Designing a minibinder against Ostrinia furnacalis chemosensory protein 2

The target was chemosensory protein 2 from Ostrinia furnacalis, with this sequence: MKTIVALCALVAVALARPEDTYSTAFDSFNAQELVDNIRLLKNYGKCFLDQGPCTPEGSDFKKKIPEALKTDCGKCTPKQRELIKTVVHGFQSKLPDMWAELVKKHDPEGQYTESFDAFLNSK

The starting binder was: SRIENFKELAKILAPINPEAARAATMTVKFLEEVLKESGGGDSEEDQEFIENVLSMNLKVIIPIINQ

The two are predicted to dock like this:
């Protein structure tokens, strides 16, 4: 009985955590302002590629890239899905070579390309 | 300078909200390193870049303080 109670308590603590999605601490980030400014976008892209320094919001975004790519943003809130789509579309449009480097870094064999493309073009 | 003001913000935040202070400090470091590559931040374009980064980061820091 004590072992079952301890196991239930551990499960209850895990279930009480509100972590089905990424933290919303950086949701006030202005993705459109970033992508509208080529110098900003380039320097954030360098952060994502480990080729330059990161702001705190850039570091947060960078940490999410590998899992979001593999899961089609499965842990993203609706707001975060829109932020990611905006940023990625900005890279694809304005800095396609950096986008290609990011894809090569995180998906070198193209495993997630089709499903992630469908996510980027979804509503 | 705008960067020096943000350094002072980080100092003020440190005893109040260490997470927000770290965020402000990280943004200052980002600017210093990026501007070092461009030759020091004297141009009008560099000043505009500094303002854009600090403005965007301030919008991030306020929610950290409020959480």
């Amino acid at each position: 009985m004590k072992t079952i109670v301890a196991l239930c308590a551990l499960v209850a603590v895990a279930l009480a955590r509100p972590e089905d999605t990424y933290s919303t601490a950086f949701d006030s980030f202005n993705a459109q302002e970033l992508v509208d400014n080529i110098r900003l976008l380039k320097n954030y892209g360098k952060c994502f590629l480990d080729q330059g320094p990161c702001t705190p919001e850039g570091s947060d975004f960078k940490k999410k890239i590998p899992e979001a790519l593999k899961t089609d943003c499965g842990k993203c809130t609706p707001k975060q899905r829109e932020l990611i789509k905006t940023v990625v579309h900005g890279f694809q449009s304005k800095l396609p070579d950096m986008w290609a480097e990011l894809v090569k870094k995180h998906d070198p064999e193209g495993q997630y390309t089709e499903s992630f493309d469908a996510f980027l073009n979804s509503k | 300078s705008r960067i020096e003001n943000f350094k002072e913000l980080a100092k003020i935040l440190a005893p109040i909200n260490p997470e927000a202070a770290r965020a402000a400090t990280m943004t200052v470091k980002f600017l210093e390193e990026v501007l070092k590559e461009s030759g020091g931040g004297d141009s009008e374009e560099d000043q505009e870049f500094i303002e854009n980064v600090l403005s965007m980061n301030l919008k991030v820091i306020i929610p950290i303080i409020n959480q």

All structures and binding effects described here, however plausible, are computed predictions and not measurements.

The first candidate carried Pro63Asn, in the binder's third helix, where proline only grazed target Ser28. It scored above the starting design and became the running best. Asparagine packed against Ser28 and hydrogen-bonded to the backbone of target Thr24 and Ala25. Its amide can donate hydrogen bonds, as proline cannot, which probably suited the exposed backbone of this loop.

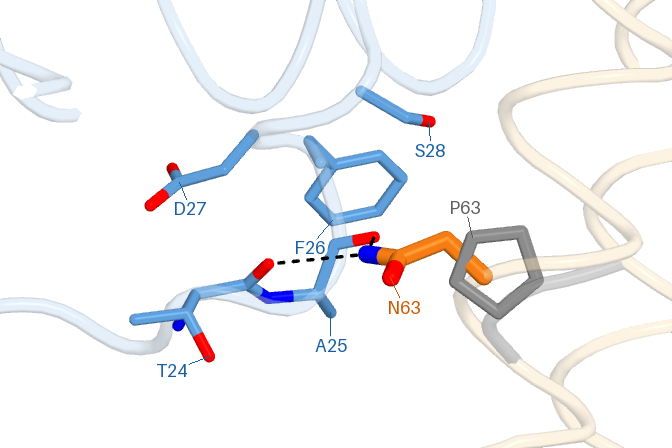
Pro63Asn beside target Thr24 to Ser28, with the old side chain gray, the new one orange and target residues blue. Throughout, dashed lines are the polar contacts of just the one model drawn; only those that persist from model to model count as bonds in the text.

Asn52Leu, in the same helix, replaced a residue in faint contact with target Glu33, Asn37 and Leu40. The change was predicted to be helpful and was kept. Leucine packed against all three, and binder Phe30 and Met56 also reached Leu40. A hydrophobic cluster around that target leucine likely outweighed two hydrogen bonds lost elsewhere.

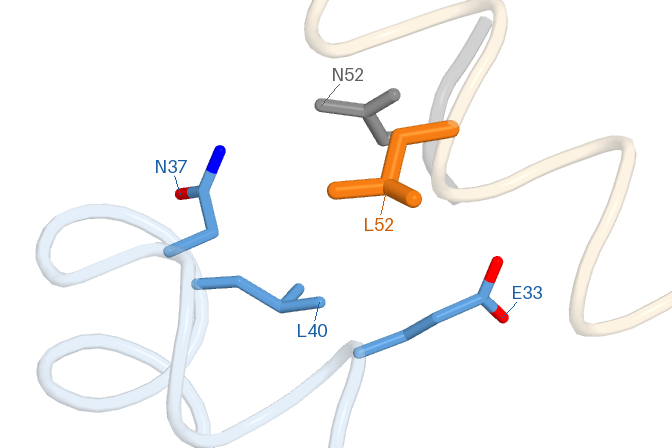
Asn52Leu with target Glu33, Asn37 and Leu40.

Asn63Leu/Ile64Leu altered both the asparagine bonded to the target loop and an isoleucine resting on target Phe26. This candidate scored below the running best. Leu63 still met Ser28 but could not make the backbone hydrogen bonds, while Leu64 left Phe26 and only brushed Ala25. Either loss could have been responsible.

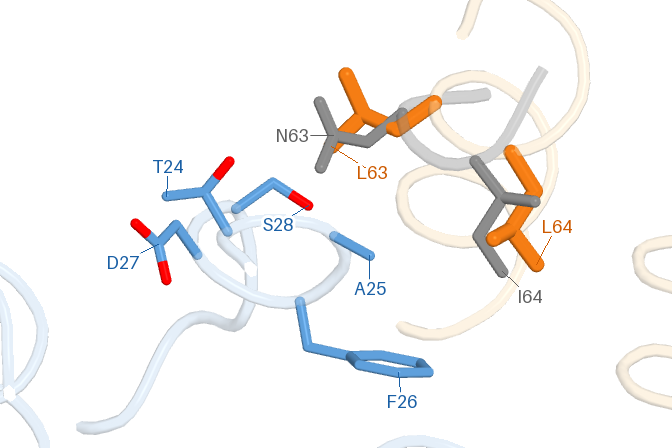
Asn63Leu/Ile64Leu beside target Thr24 to Ser28.

At the binder's C-terminus, Gln67Val replaced a glutamine that hydrogen-bonded to target Thr24 and lay against Ala25. The change was predicted to be harmful. Valine kept only a marginal contact with Thr24, suggesting that a longer, polar side chain served this loop better.

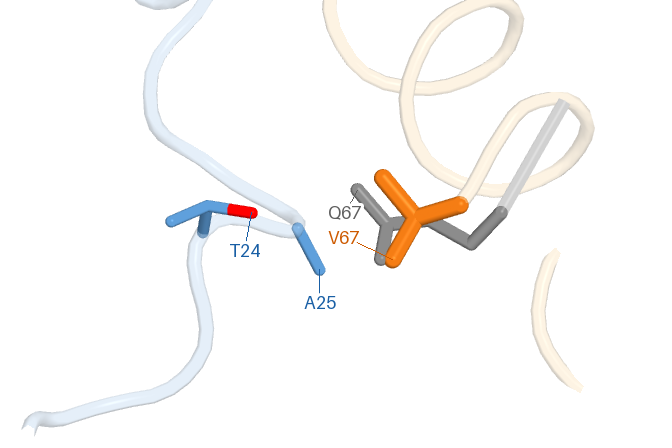
Gln67Val with target Thr24 and Ala25.

Ala23Leu/Val60Ile enlarged a second-helix alanine touching target Pro56 and a third-helix valine touching target Phe26 and Phe29. The candidate scored about level with the running best and was not kept. Leu23 added contact with Phe26 and Ile60 with target Glu57, but binder Asn63 lost its bond to Thr24, and other loop contacts went too. Gains and losses may have cancelled.

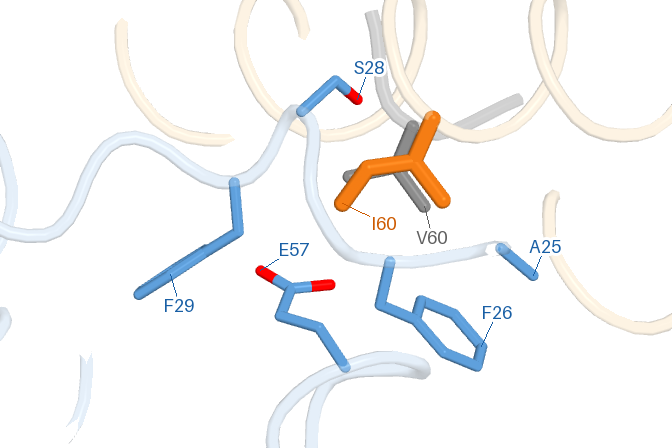
Val60Ile among target Ala25, Phe26, Ser28, Phe29 and Glu57.

Asp46Thr changed a third-helix residue that formed a salt bridge with target Arg39. It was predicted to be harmless, but brought no gain and was set aside. Threonine hydrogen-bonded to Arg39, and binder Glu45 took over the salt bridge, which may have compensated. A separate bridge from binder Glu37 to target Lys46 disappeared.

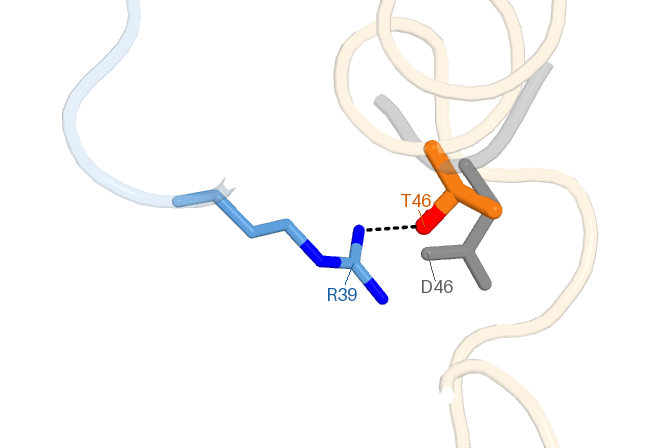
Asp46Thr with target Arg39.

In Met26Pro/Leu52Met, the original second-helix methionine lay across target Cys54, Thr55, Pro56 and Ser59, and the leucine met target Glu33, Asn37 and Leu40. The pair scored below the running best. Pro26 reached only Pro56, and Met52 lost Glu33. Proline also tends to disrupt helices, making it a plausible culprit, though neither change was tested alone.

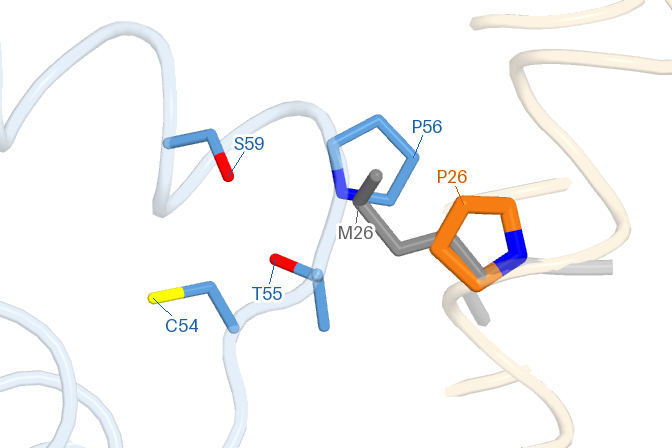
Met26Pro with target Cys54, Thr55, Pro56 and Ser59.

Val60Leu returned to the valine packed against target Phe26 and Phe29. The candidate scored about the same as the running best and was not retained. Leucine additionally reached target Ser28 and Glu57, while binder Asn63 exchanged its bond to Thr24 for one to Ser28. The larger side chain seemed to fit without a net benefit.

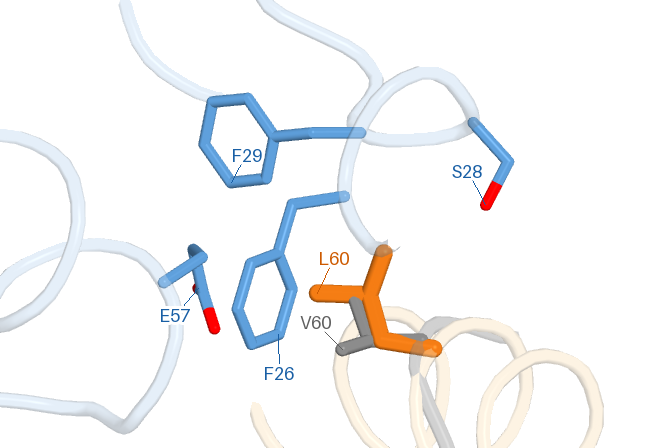
Val60Leu with target Phe26, Ser28, Phe29 and Glu57.

Asn57Ser/Val60Leu combined that same valine replacement with a change to a third-helix asparagine that lightly touched target Tyr44, Thr55, Pro56 and Glu57. Together they scored above the running best, and both were carried forward. Ser57 only skimmed Glu57, while Leu60 packed against Phe26, Pro56 and Glu57. Since leucine alone had made no difference, the gain came from serine or from the pairing. Perhaps the smaller neighbour let leucine settle toward Pro56.

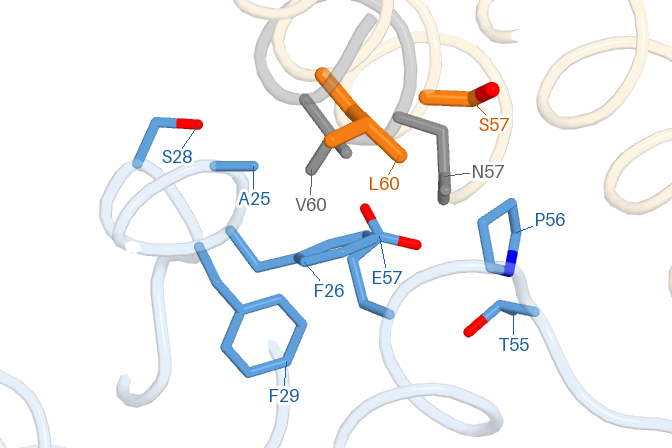
Asn57Ser/Val60Leu near target Phe26, Phe29, Thr55, Pro56 and Glu57.

Phe30Leu, in the second helix, replaced a ring that spanned target Leu40, Asn43, Pro53, Cys54 and Thr55. The change was predicted to be very harmful. Leucine retained Pro53 through Thr55 but lost Leu40 and Asn43, and binder Met26 and Val34 each lost a contact. An aromatic ring was probably needed to bridge the target's loop and helix.

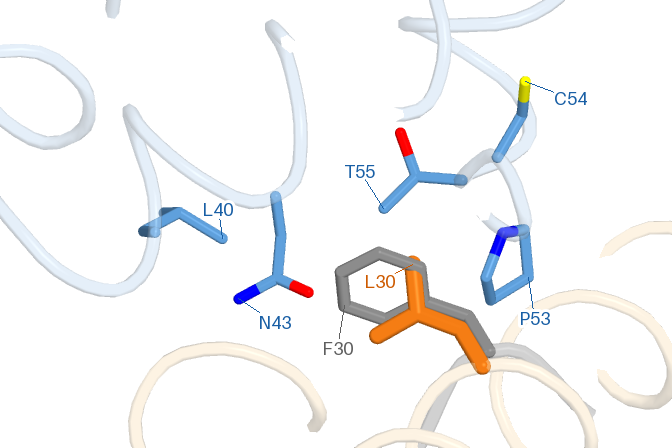
Phe30Leu with target Leu40, Asn43, Pro53, Cys54 and Thr55.

Phe49Glu put an acid in place of a third-helix ring lying against target Arg39 and Leu40. This candidate scored far below the running best. Glutamate kept both contacts, made a salt bridge with Arg39 and hydrogen-bonded to target Asn37, yet binder Phe30 lost Leu40 and Pro53. The new bonds likely could not repay the cost of placing a charge in the hydrophobic cluster.

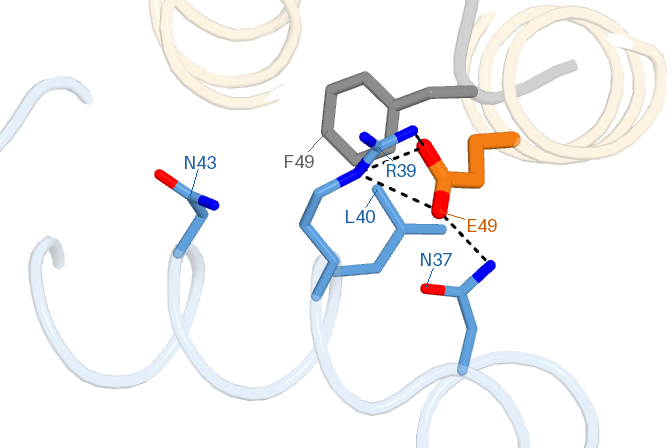
Phe49Glu with target Asn37, Arg39, Leu40 and Asn43.

Leu35Arg/Leu52Phe changed a second-helix leucine at the fringe of target Arg39 and the leucine packed on target Glu33, Asn37 and Leu40. The combination was predicted to be strongly harmful. Arg35 found no stable partner, Phe52 traded Asn37 for target Asn30, and binder Met56 lost Leu40. The ring may have crowded the cluster, or the new arginine may have been repelled by Arg39; this candidate could not separate the two.

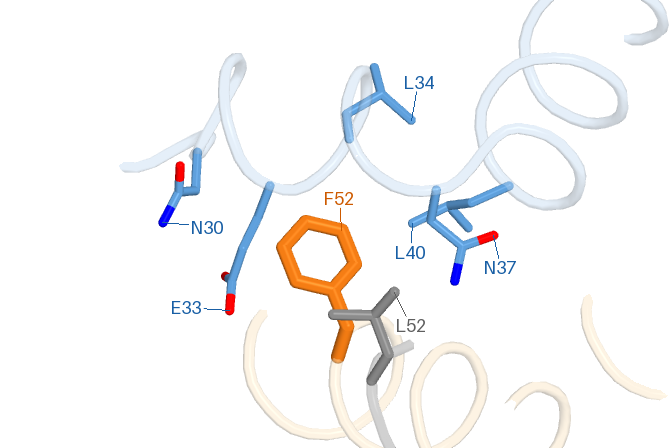
Leu52Phe with target Asn30, Glu33, Leu34, Asn37 and Leu40.

Phe30Tyr/Phe49Leu altered the ring spanning target Leu40, Asn43 and Pro53 through Thr55, along with the ring against Arg39 and Leu40. The pair was predicted to be harmless, and the running best stayed unchanged. Tyr30 lost Leu40 but kept the loop contacts and hydrogen-bonded to Asn43, while Leu49 kept both partners. Retaining an aromatic residue at 30 and a hydrophobic one at 49 apparently sufficed.

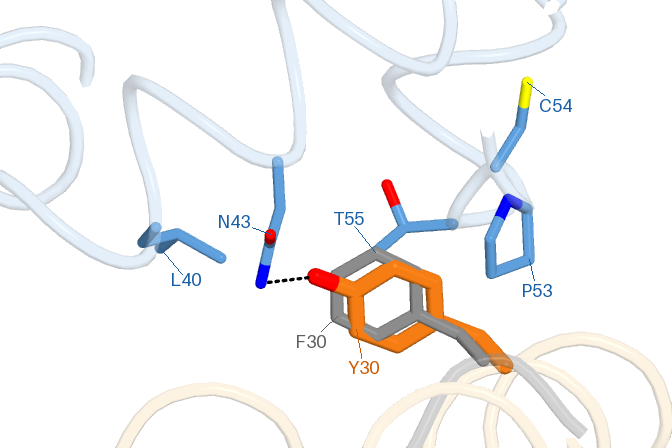
Phe30Tyr with target Leu40, Asn43, Pro53, Cys54 and Thr55.

Ser38Asp replaced a second-helix serine that had little contact with target Arg39. It scored on a par with the running best and was not adopted. Aspartate formed a salt bridge with Arg39, but binder Asp46 already supplied one, so a second acid may have had little to add.

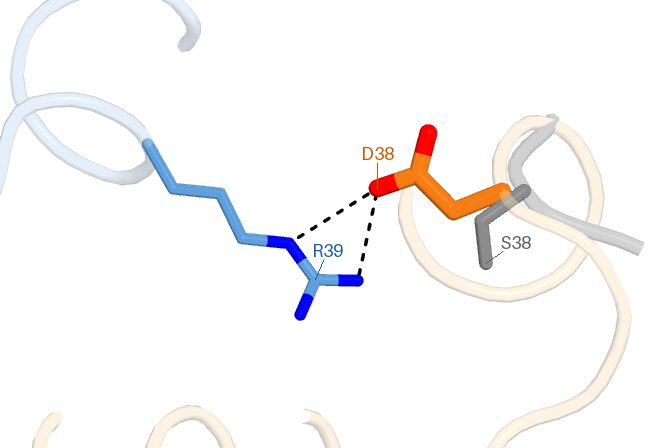
Ser38Asp with target Arg39.

Phe49Gln exchanged the ring against target Arg39 and Leu40 for a neutral amide. The candidate scored far below the running best. Glutamine hydrogen-bonded to Arg39 and packed on target Asn37 and Leu40, but the binder shifted on the target, and its Phe30 again lost Leu40 and Pro53. Alongside the glutamate and leucine results, this suggested that losing hydrophobic character mattered more than introducing charge.

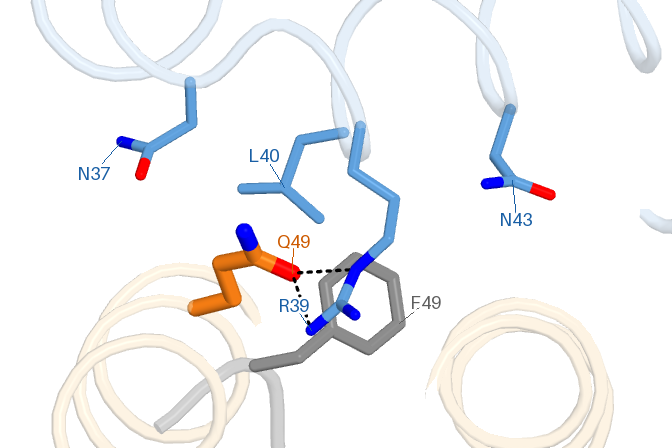
Phe49Gln with target Asn37, Arg39, Leu40 and Asn43.

Leu35Gly/Leu60Met replaced the leucine grazing target Arg39 and the one packed against target Phe26, Pro56 and Glu57. The pair was predicted to be harmful. Both positions kept the same partners, so the contacts did not explain the result. Glycine may have weakened the helix, or the flexible methionine may have cost more to hold in place.

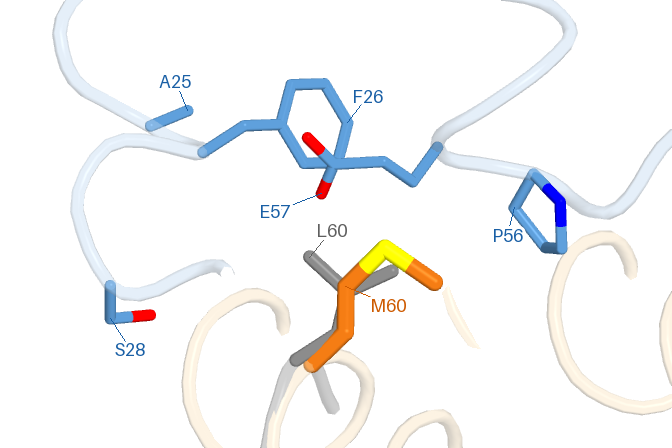
Leu60Met with target Ala25, Phe26, Ser28, Pro56 and Glu57.

The best design overall carried Asn52Leu/Asn57Ser/Val60Leu/Pro63Asn and scored far above the start, with a confidently predicted interface. Its sequence was: SRIENFKELAKILAPINPEAARAATMTVKFLEEVLKESGGGDSEEDQEFIELVLSMSLKLIINIINQ

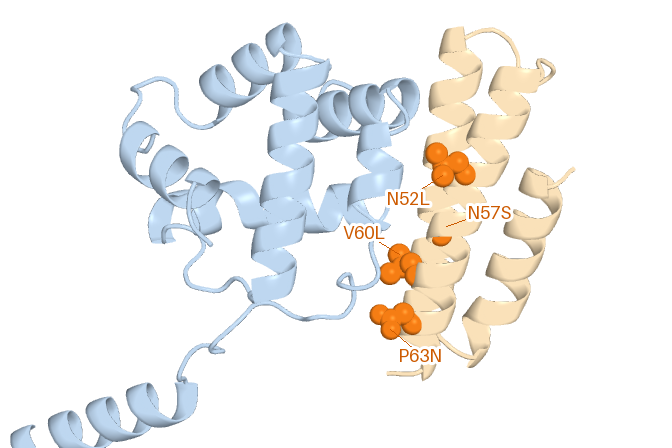
The final complex, with the target pale blue, the binder pale orange and side chains that differ from the start as orange spheres.

The predictions favored a hydrophobic centre around target Leu40, built from binder positions 30, 49, 52 and 56. They favored an aromatic ring at 30 reaching from the target's helix to its Pro53 to Thr55 loop, a hydrophobic residue at 49 and leucine at 52, with Met56 also meeting target Phe29. Beside this centre, binder Met26 covered target Cys54 to Pro56, and Leu60, paired with Ser57, lay against target Phe26 and Pro56.

At the edges, the predictions favored polar side chains, with asparagine at binder position 63 and glutamine at 67 near target Thr24 and Ala25. Binder Asp46 and Glu37 paired with target Arg39 and Lys46, but another acid near Arg39 added nothing. The clearest things to avoid were leucine at 30 and polar residues at 49, even when those made new bonds. Proline at 26, methionine or phenylalanine at 52, and arginine or glycine at 35 also warranted caution, although each was tested only alongside another change.